How can a small protein cover an oily surface while also satisfying the charges around it? That is the problem posed by this site on a MIF4G domain-containing protein from Rhipicephalinae, whose helices mix phenylalanines and leucines with acidic and basic side chains.

Target sequence: MFLDYVLLFCRELFSSRDEILRPSDQPTVRSRRWVAYVSFLAELLDGLSDAQAENIARLSRSGGAYAVKARSMLVLSTLICVSCHTMLQPPSLYNPTEMDCLKTALITAGAALEREAPERLSAVMREIQIALDTQRLPIRSRQVLQELMELKASGWQPSPSEQTYVATGTDR

Starting minibinder, 71 residues: MREFVKALKEAFLSKNLASPKEFVKELNKNIKKFDVKNKEKYEEVFKKFISGKISFKEYIRELLKVMFEDA

A model of the two together, with the target as the first chain:
């Protein structure tokens, strides 16, 4: 299946991330490539999760499609969570571009991760809490991590525009 | 399969994967090389995205629909 090739490529990119996606000596290249990669993973998981919820009745006659979807969800959930772990490590933890990437990824895929991989998501949220409790964080990093804790606590609300307008209780 | 992965790695090293649009362009080239059904539907979705008619999020959802129609 073509999706299996796409996911194999995503795994290869992650495996080679320090050479290709996250070159330490090229911060502009890193911030463009890594962000594009993480965004692609998050949108794939969100789209697969959404298609599963909407199209189960239409896909019920295709047993092969369920198997492809199931293994694809596992691969994507794993890749997203290890990418989050990577961004939560110093020095990425102190980098505002990396924190914005983390925030966007979890806004996009958090609800799908909660449904499909709640244990992996819980591990990521635990890392966020530990960082908030133990690290001297730049203001942007602290803001992003606090917003993510509030989004998790609110059950990954169906996305209000800019995700905080109406929920003053989840703001600041 | 390994030829597909190698070609995408080489494109990525040339910075063709520096944005969602560049990533989609390389995927579409490889759809044409890969023996997939419904190549016309993949091309239709691609053209919508490149012309700005649909967002990246919408492109991914349409792409997945075409993939599962083949199953």
């Amino acid at each position: 299946m073509f999706l299996d090739y796409v996911l194999l490529f995503c795994r290869e990119l992650f495996s080679s991330r320090d050479e290709i996606l996250r070159p330490s000596d090229q911060p502009t290249v890193r911030s463009r490539r890594w962000v594009a990669y993480v965004s692609f993973l998050a949108e794939l998981l969100d789209g697969l999760s959404d298609a599963q919820a909407e199209n189960i009745a239409r896909l019920s006659r295709s047993g092969g499609a369920y198997a492809v979807k199931a293994r694809s969800m596992l691969v994507l959930s794993t890749l997203i969570c290890v990418s989050c772990h990577t961004m939560l490590q110093p020095p990425s933890l102190y980098n505002p571009t990396e924190m914005d990437c983390l925030k966007t990824a979890l806004i996009t895929a958090g609800a799908a991760l909660e449904r499909e991989a709640p244990e992996r998501l819980s591990a990521v949220m635990r890392e966020i809490q530990i960082a908030l409790d133990t690290q001297r964080l730049p203001i942007r990093s602290r803001q992003v991590l606090q917003e993510l804790m509030e989004l998790k606590a609110s059950g990954w609300q169906p996305s209000p525009s800019e995700q905080t307008y109406v929920a003053t209780g989840t703001d600041r | 399969m390994r030829e597909f992965v190698k070609a995408l790695k080489e494109a990525f090293l040339s910075k063709n994967l520096a944005s969602p649009k560049e990533f989609v362009k390389e995927l579409n080239k490889n759809i044409k090389k890969f023996d997939v059904k419904n190549k016309e539907k993949y091309e239709e979705v691609f053209k919508k995205f490149i012309s700005g008619k649909i967002s990246f999020k919408e492109y991914i959802r349409e792409l997945l629909k075409v993939m599962f129609e083949d199953a």

All structures and shifts in binding described here are computed, and none has been checked by experiment. Each trial alters the working design, the best binder so far.

## Trial 1

Q: Are L27E and F56M together beneficial, detrimental or neutral?

A: Strongly detrimental, by prediction, and both are dropped. Binder L27 rests on target F40, while binder F56 covers target S39, F40 and E43. The variant cannot be placed reliably, perhaps because it puts a charge beside an oily ring.

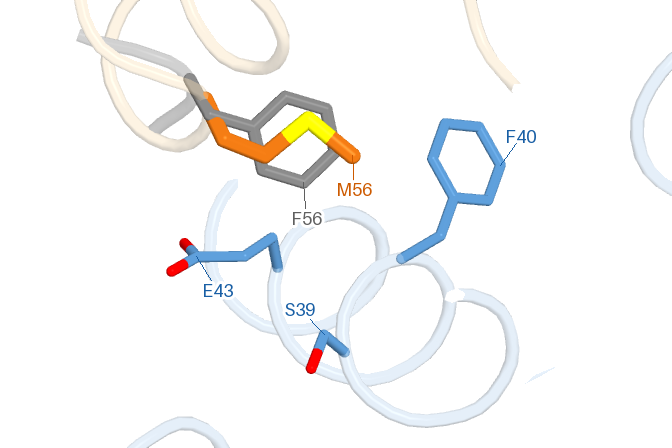
F56M near target S39, F40 and E43, with the old side chain gray, the new orange and target residues blue. The close-ups each come from a single predicted structure, whose polar contacts are dashed; the text goes by what most predictions agree on, which may be fewer bonds.

## Trial 2

Q: Do A18S and P20V leave binding unchanged?

A: No, predicted binding goes up, and both enter the working design. In a binder loop, A18 only grazes target R32 and A36, whereas serine settles against R32. In binder helix 2, valine reaches target A36 where proline had no lasting contact. Either closer fit could contribute.

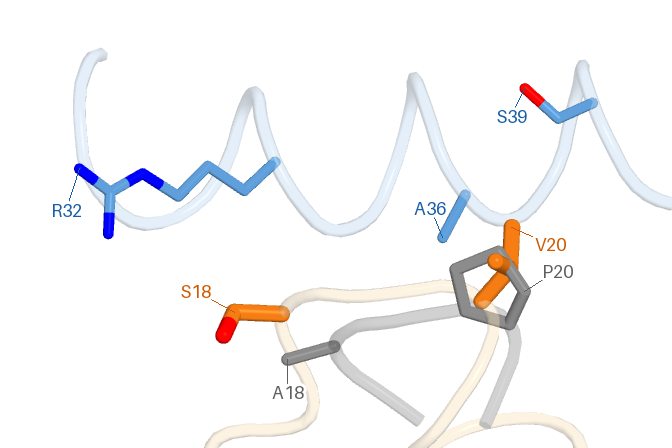
A18S and P20V beside target R32, A36 and S39.

## Trial 3

Q: Are F23R and K57Y bad news for binding?

A: Yes, modelled binding suffers badly, leaving no dependable complex, and neither stays. Binder F23 nestles among target F9, L13, Y37 and F40, probably a poor home for arginine. Tyrosine also cannot reproduce the salt bridges from binder K57 to target E43 and D46.

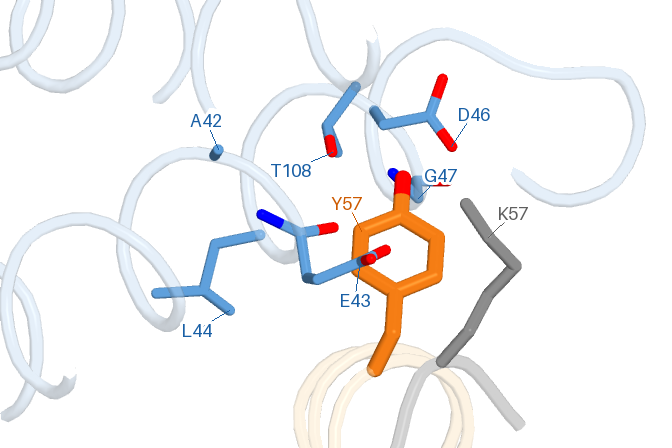
K57Y, overlaid on the earlier design's pose, near target E43 and D46.

## Trial 4

Q: How do M1R and L8I affect recognition of the target?

A: Predicted recognition suffers, so both are discarded. The binder's first residue keeps target Y5 but loses target L8, which may prefer methionine's greasy chain. Isoleucine in helix 1 still meets target F9, although binder V5 no longer does.

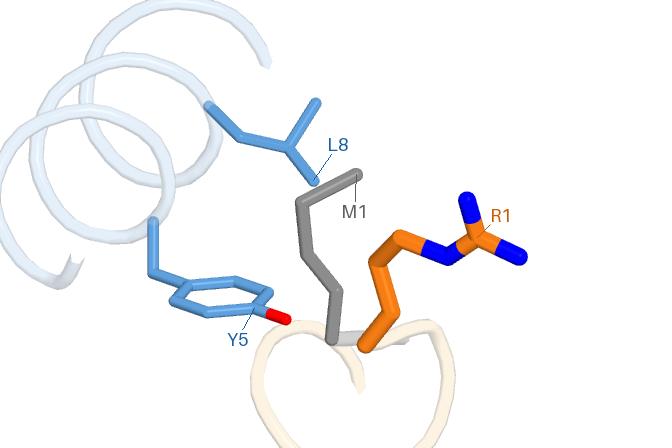
M1R beside target Y5 and L8.

## Trial 5

Q: Which label fits K15E with F56M: beneficial, detrimental or neutral?

A: Detrimental in the model, and the pair is set aside. Binder position 15 loses a backbone hydrogen bond to target R33. Methionine keeps target F40 but misses S39 and E43, suggesting that a thin chain covers this patch less well than a ring.

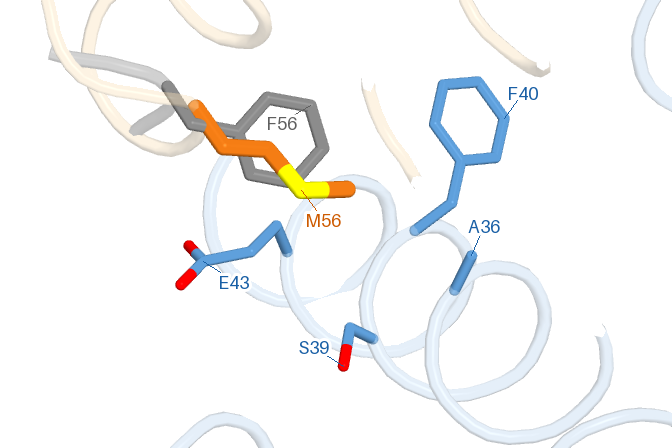
F56M with target A36, S39, F40 and E43.

## Trial 6

Q: Is binding the same after L8Y and L64N?

A: No, it is predicted to fall steeply, and neither is kept. Tyrosine preserves the contact with target F9. In binder helix 4, L64 spans target L3, L44, G47 and L48, but asparagine reaches only L48. A polar amide likely suits this hydrophobic patch poorly.

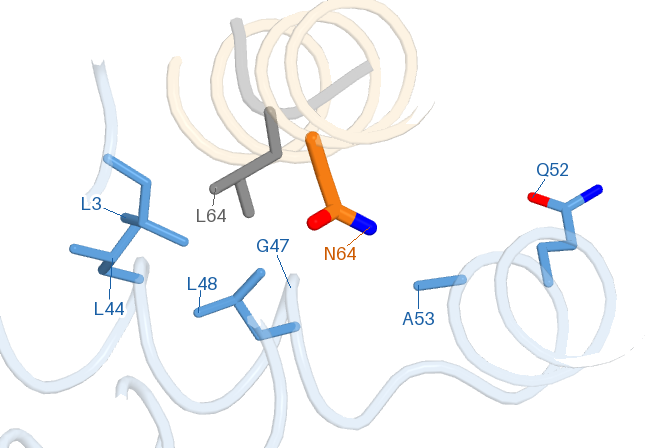
L64N among target L3, L44, G47 and L48.

## Trial 7

Q: Do L17Y and F68Q spell trouble?

A: Yes, computed binding suffers greatly, and both are rejected. Binder loop position 17 merely brushes target R33 either way. Binder F68, however, trades packing against target M1, L3, L48, I56, A65, V68 and K69 for glutamine's hydrogen bond to N55, probably poor compensation for so much buried surface.

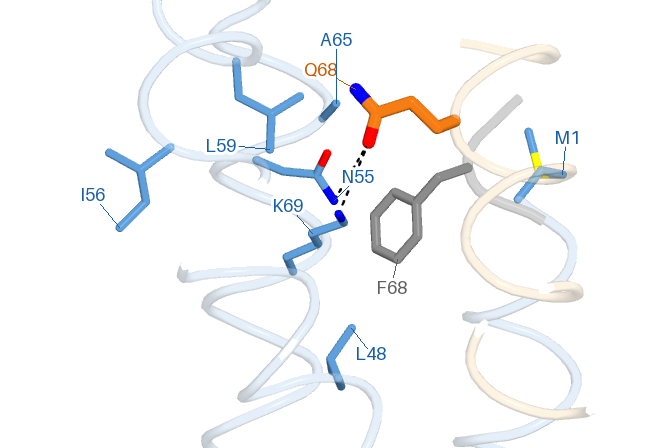
F68Q near target L48, N55, I56, A65 and K69.

## Trial 8

Q: What do Y42V and A71V do to recognition?

A: It suffers severely in the prediction, so neither carries forward. Binder position 42, in helix 3, still touches target F2, and the terminal valine adds target A65. These contacts do not explain the decline, though elsewhere binder F4, V5 and L64 each lose some packing.

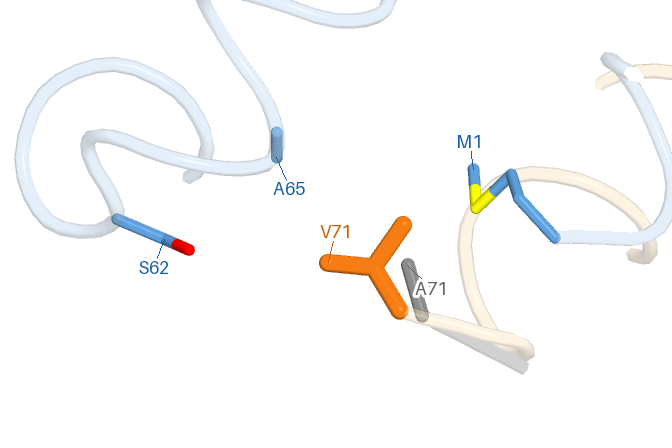
A71V beside target M1, S62 and A65.

## Trial 9

Q: Should L8M with F56K be called beneficial, detrimental or neutral?

A: Detrimental to predicted binding, and the working design stands. Methionine maintains the contact with target F9. Lysine forms a salt bridge with target E43 but gives up S39 and F40, so an ion pair may not replace the ring's broad coverage.

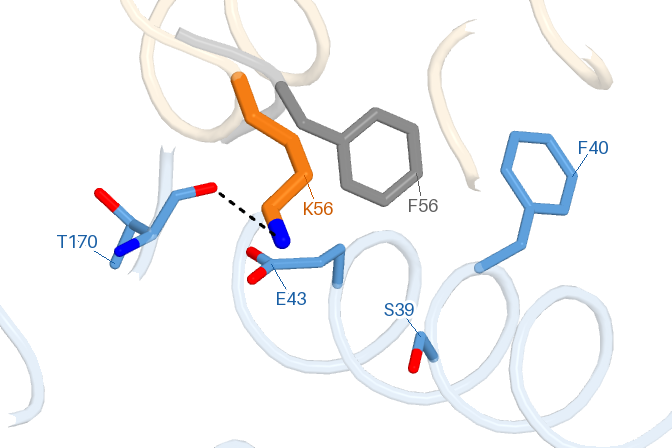
F56K near target S39, F40 and E43.

## Trial 10

Q: Does binding hold steady with E40D and A71L?

A: No, computed binding rises, and both are adopted. Binder position 40, in helix 3, has no persistent target partner before or after. At the binder's tail, alanine touches only target M1, while leucine adds A65 and V68. That hydrophobic reach is a plausible cause, though it is not tested alone.

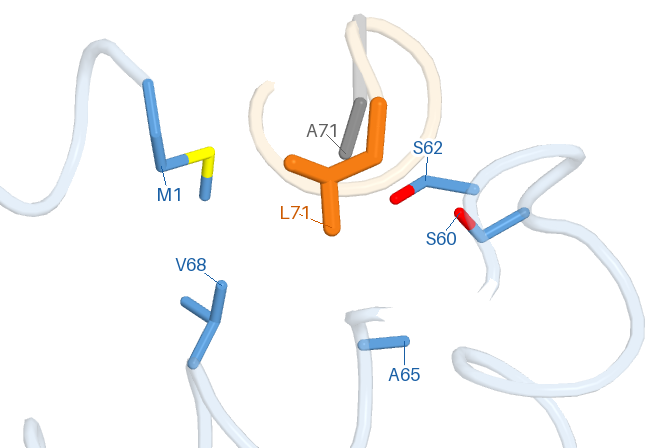
A71L with target M1, A65 and V68.

## Trial 11

Q: Frankly, are K9Y, V20E and L71Y bad news?

A: Yes, expected binding drops sharply, and none is retained. Binder position 9 loses its salt bridge to target E12, and position 20 swaps packing on target A36 for a hydrogen bond to S39. The terminal tyrosine keeps leucine's partners and adds target G64, so extra contact alone guarantees little.

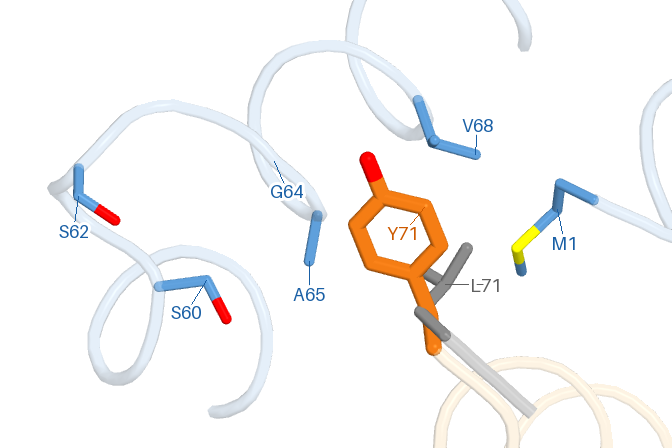
L71Y near target M1, G64, A65 and V68.

## Trial 12

Q: How does recognition respond to S18Q and F56D?

A: Modelled recognition suffers heavily, with no trustworthy arrangement, and both are abandoned. Binder S18 normally leans on target R32. Aspartate removes the binder's ring from target F40 and would bring negative charge near E43, where repulsion is plausible.

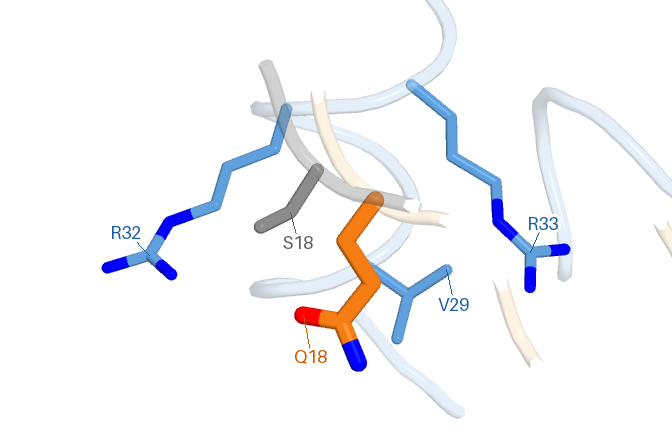
S18Q beside target V29, R32 and R33.

## Trial 13

Q: Beneficial, detrimental or neutral: which describes K57G with L71H?

A: Detrimental, the prediction says, so neither stays. Glycine forfeits the salt bridges to target E43 and D46 and may loosen binder helix 4. Histidine, more polar than leucine, holds target M1 but lets go of A65 and V68.

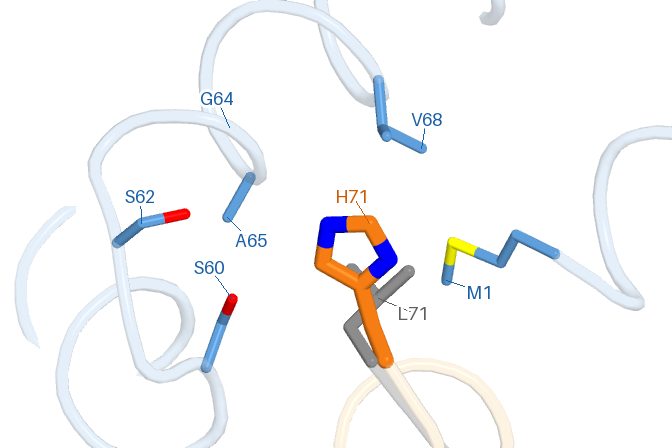
L71H with target M1, A65 and V68.

## Trial 14

Q: Do R61I and L71E leave binding where it is?

A: No, predicted binding plunges, no credible complex emerges, and both are dropped. Isoleucine cannot replace the salt bridges from binder R61 to target D46 and D50. Glutamate would bring charge to nonpolar target M1, A65 and V68. Either mismatch could be responsible.

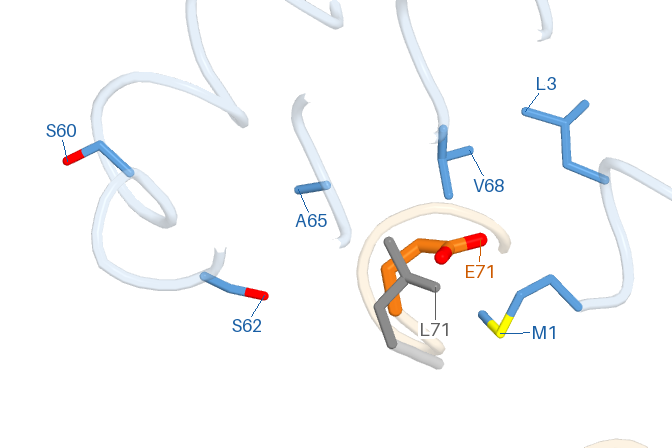
L71E near target M1, L3, A65 and V68.

## Trial 15

Q: Is V20P with K57R bad news for the binder?

A: Yes, computed binding suffers, and the working design is unchanged. Arginine keeps the salt bridge to target D46 but only rests against E43, which may matter. The restored proline touches target A36 just as valine does, so that contact cannot explain the loss.

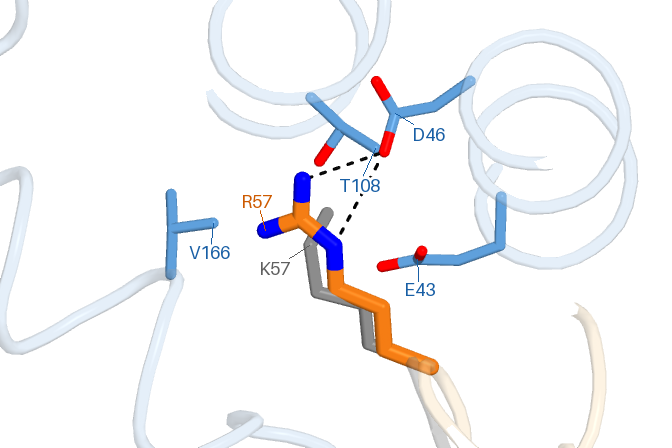
K57R beside target E43, D46 and T108.

## Trial 16

Q: What effect do F56Y and E58Q have on recognition?

A: Predicted recognition improves, and both are kept. Tyrosine preserves the ring and its contacts with target S39, F40 and E43, while binder position 58 has no stable partner either way. Elsewhere, binder R2 gains a salt bridge to target E12. The local contacts leave the gain unexplained, though shedding negative charge near an acidic surface might help.

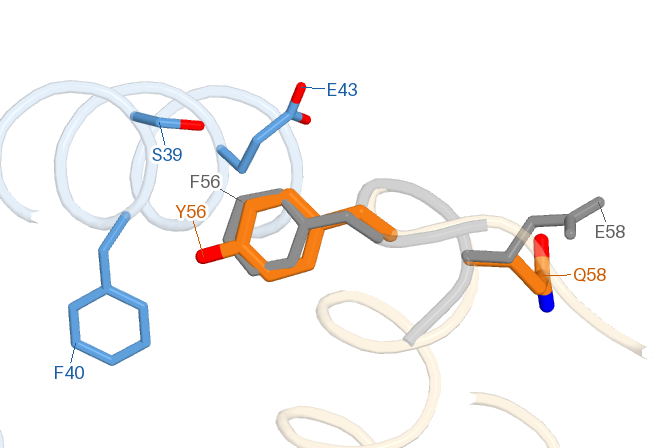
F56Y and E58Q with target S39, F40 and E43.

## Trial 17

Q: Taken together, are L27F, N30Q and F34H beneficial, detrimental or neutral?

A: Beneficial in the model, and all three join the working design. Binder L27 by now lacks a consistent contact, whereas the larger phenylalanine reaches target F2 and V6. Positions 30 and 34, also in binder helix 2, engage nothing steadily before or after. The added packing is a likely contributor, but the changes are not separated.

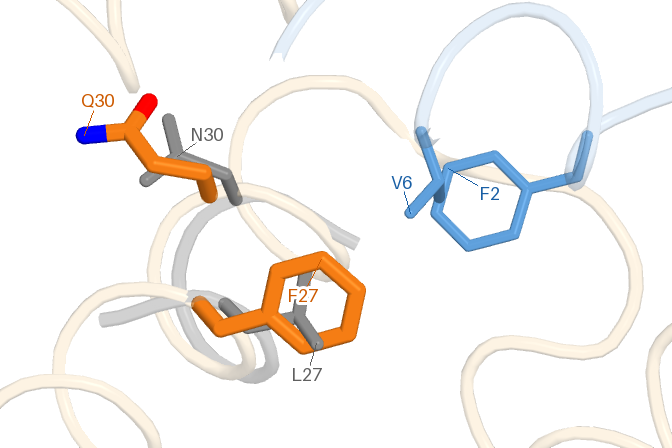
L27F and N30Q near target F2 and V6.

## What the target wants

The best design overall carries A18S, P20V, L27F, N30Q, F34H, E40D, F56Y, E58Q and A71L. It is predicted to bind far better than the start, with a confidently modelled interface.

Final sequence: MREFVKALKEAFLSKNLSSVKEFVKEFNKQIKKHDVKNKDKYEEVFKKFISGKISYKQYIRELLKVMFEDL

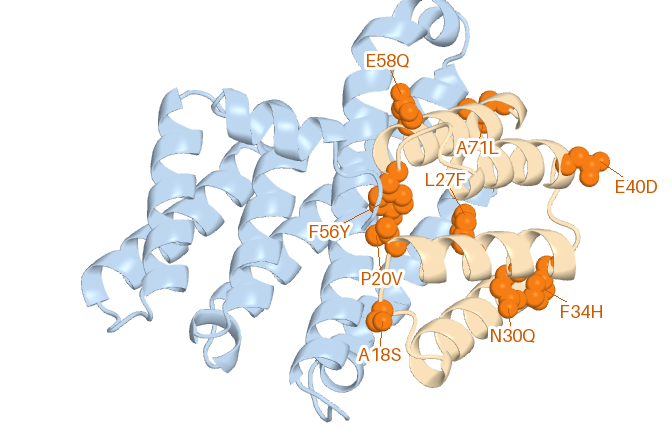
The final complex, with the target pale blue, the binder pale orange and side chains that differ from the start as orange spheres.

The predictions favor a broad hydrophobic face. Binder F23 covers target F9 and F40, and binder F27 meets target F2 and V6. Binder L64 and F68 share the patch around target L3 and L48, and leucine at binder position 71 extends coverage over target M1, A65 and V68. Binder F4, F12 and I60 also contribute packing, although no trial varies them.

Beside target S39 and E43, the predictions favor an aromatic ring at binder position 56. They also favor positive partners for the acids: binder K9 for target E12, binder K57 for target E43 and D46, and binder R61 for target D46 and D50.

They disfavor charged or strongly polar residues on the hydrophobic face, losing the ring at binder position 56, and breaking those salt bridges. Because every trial combines changes, each preference remains an inference.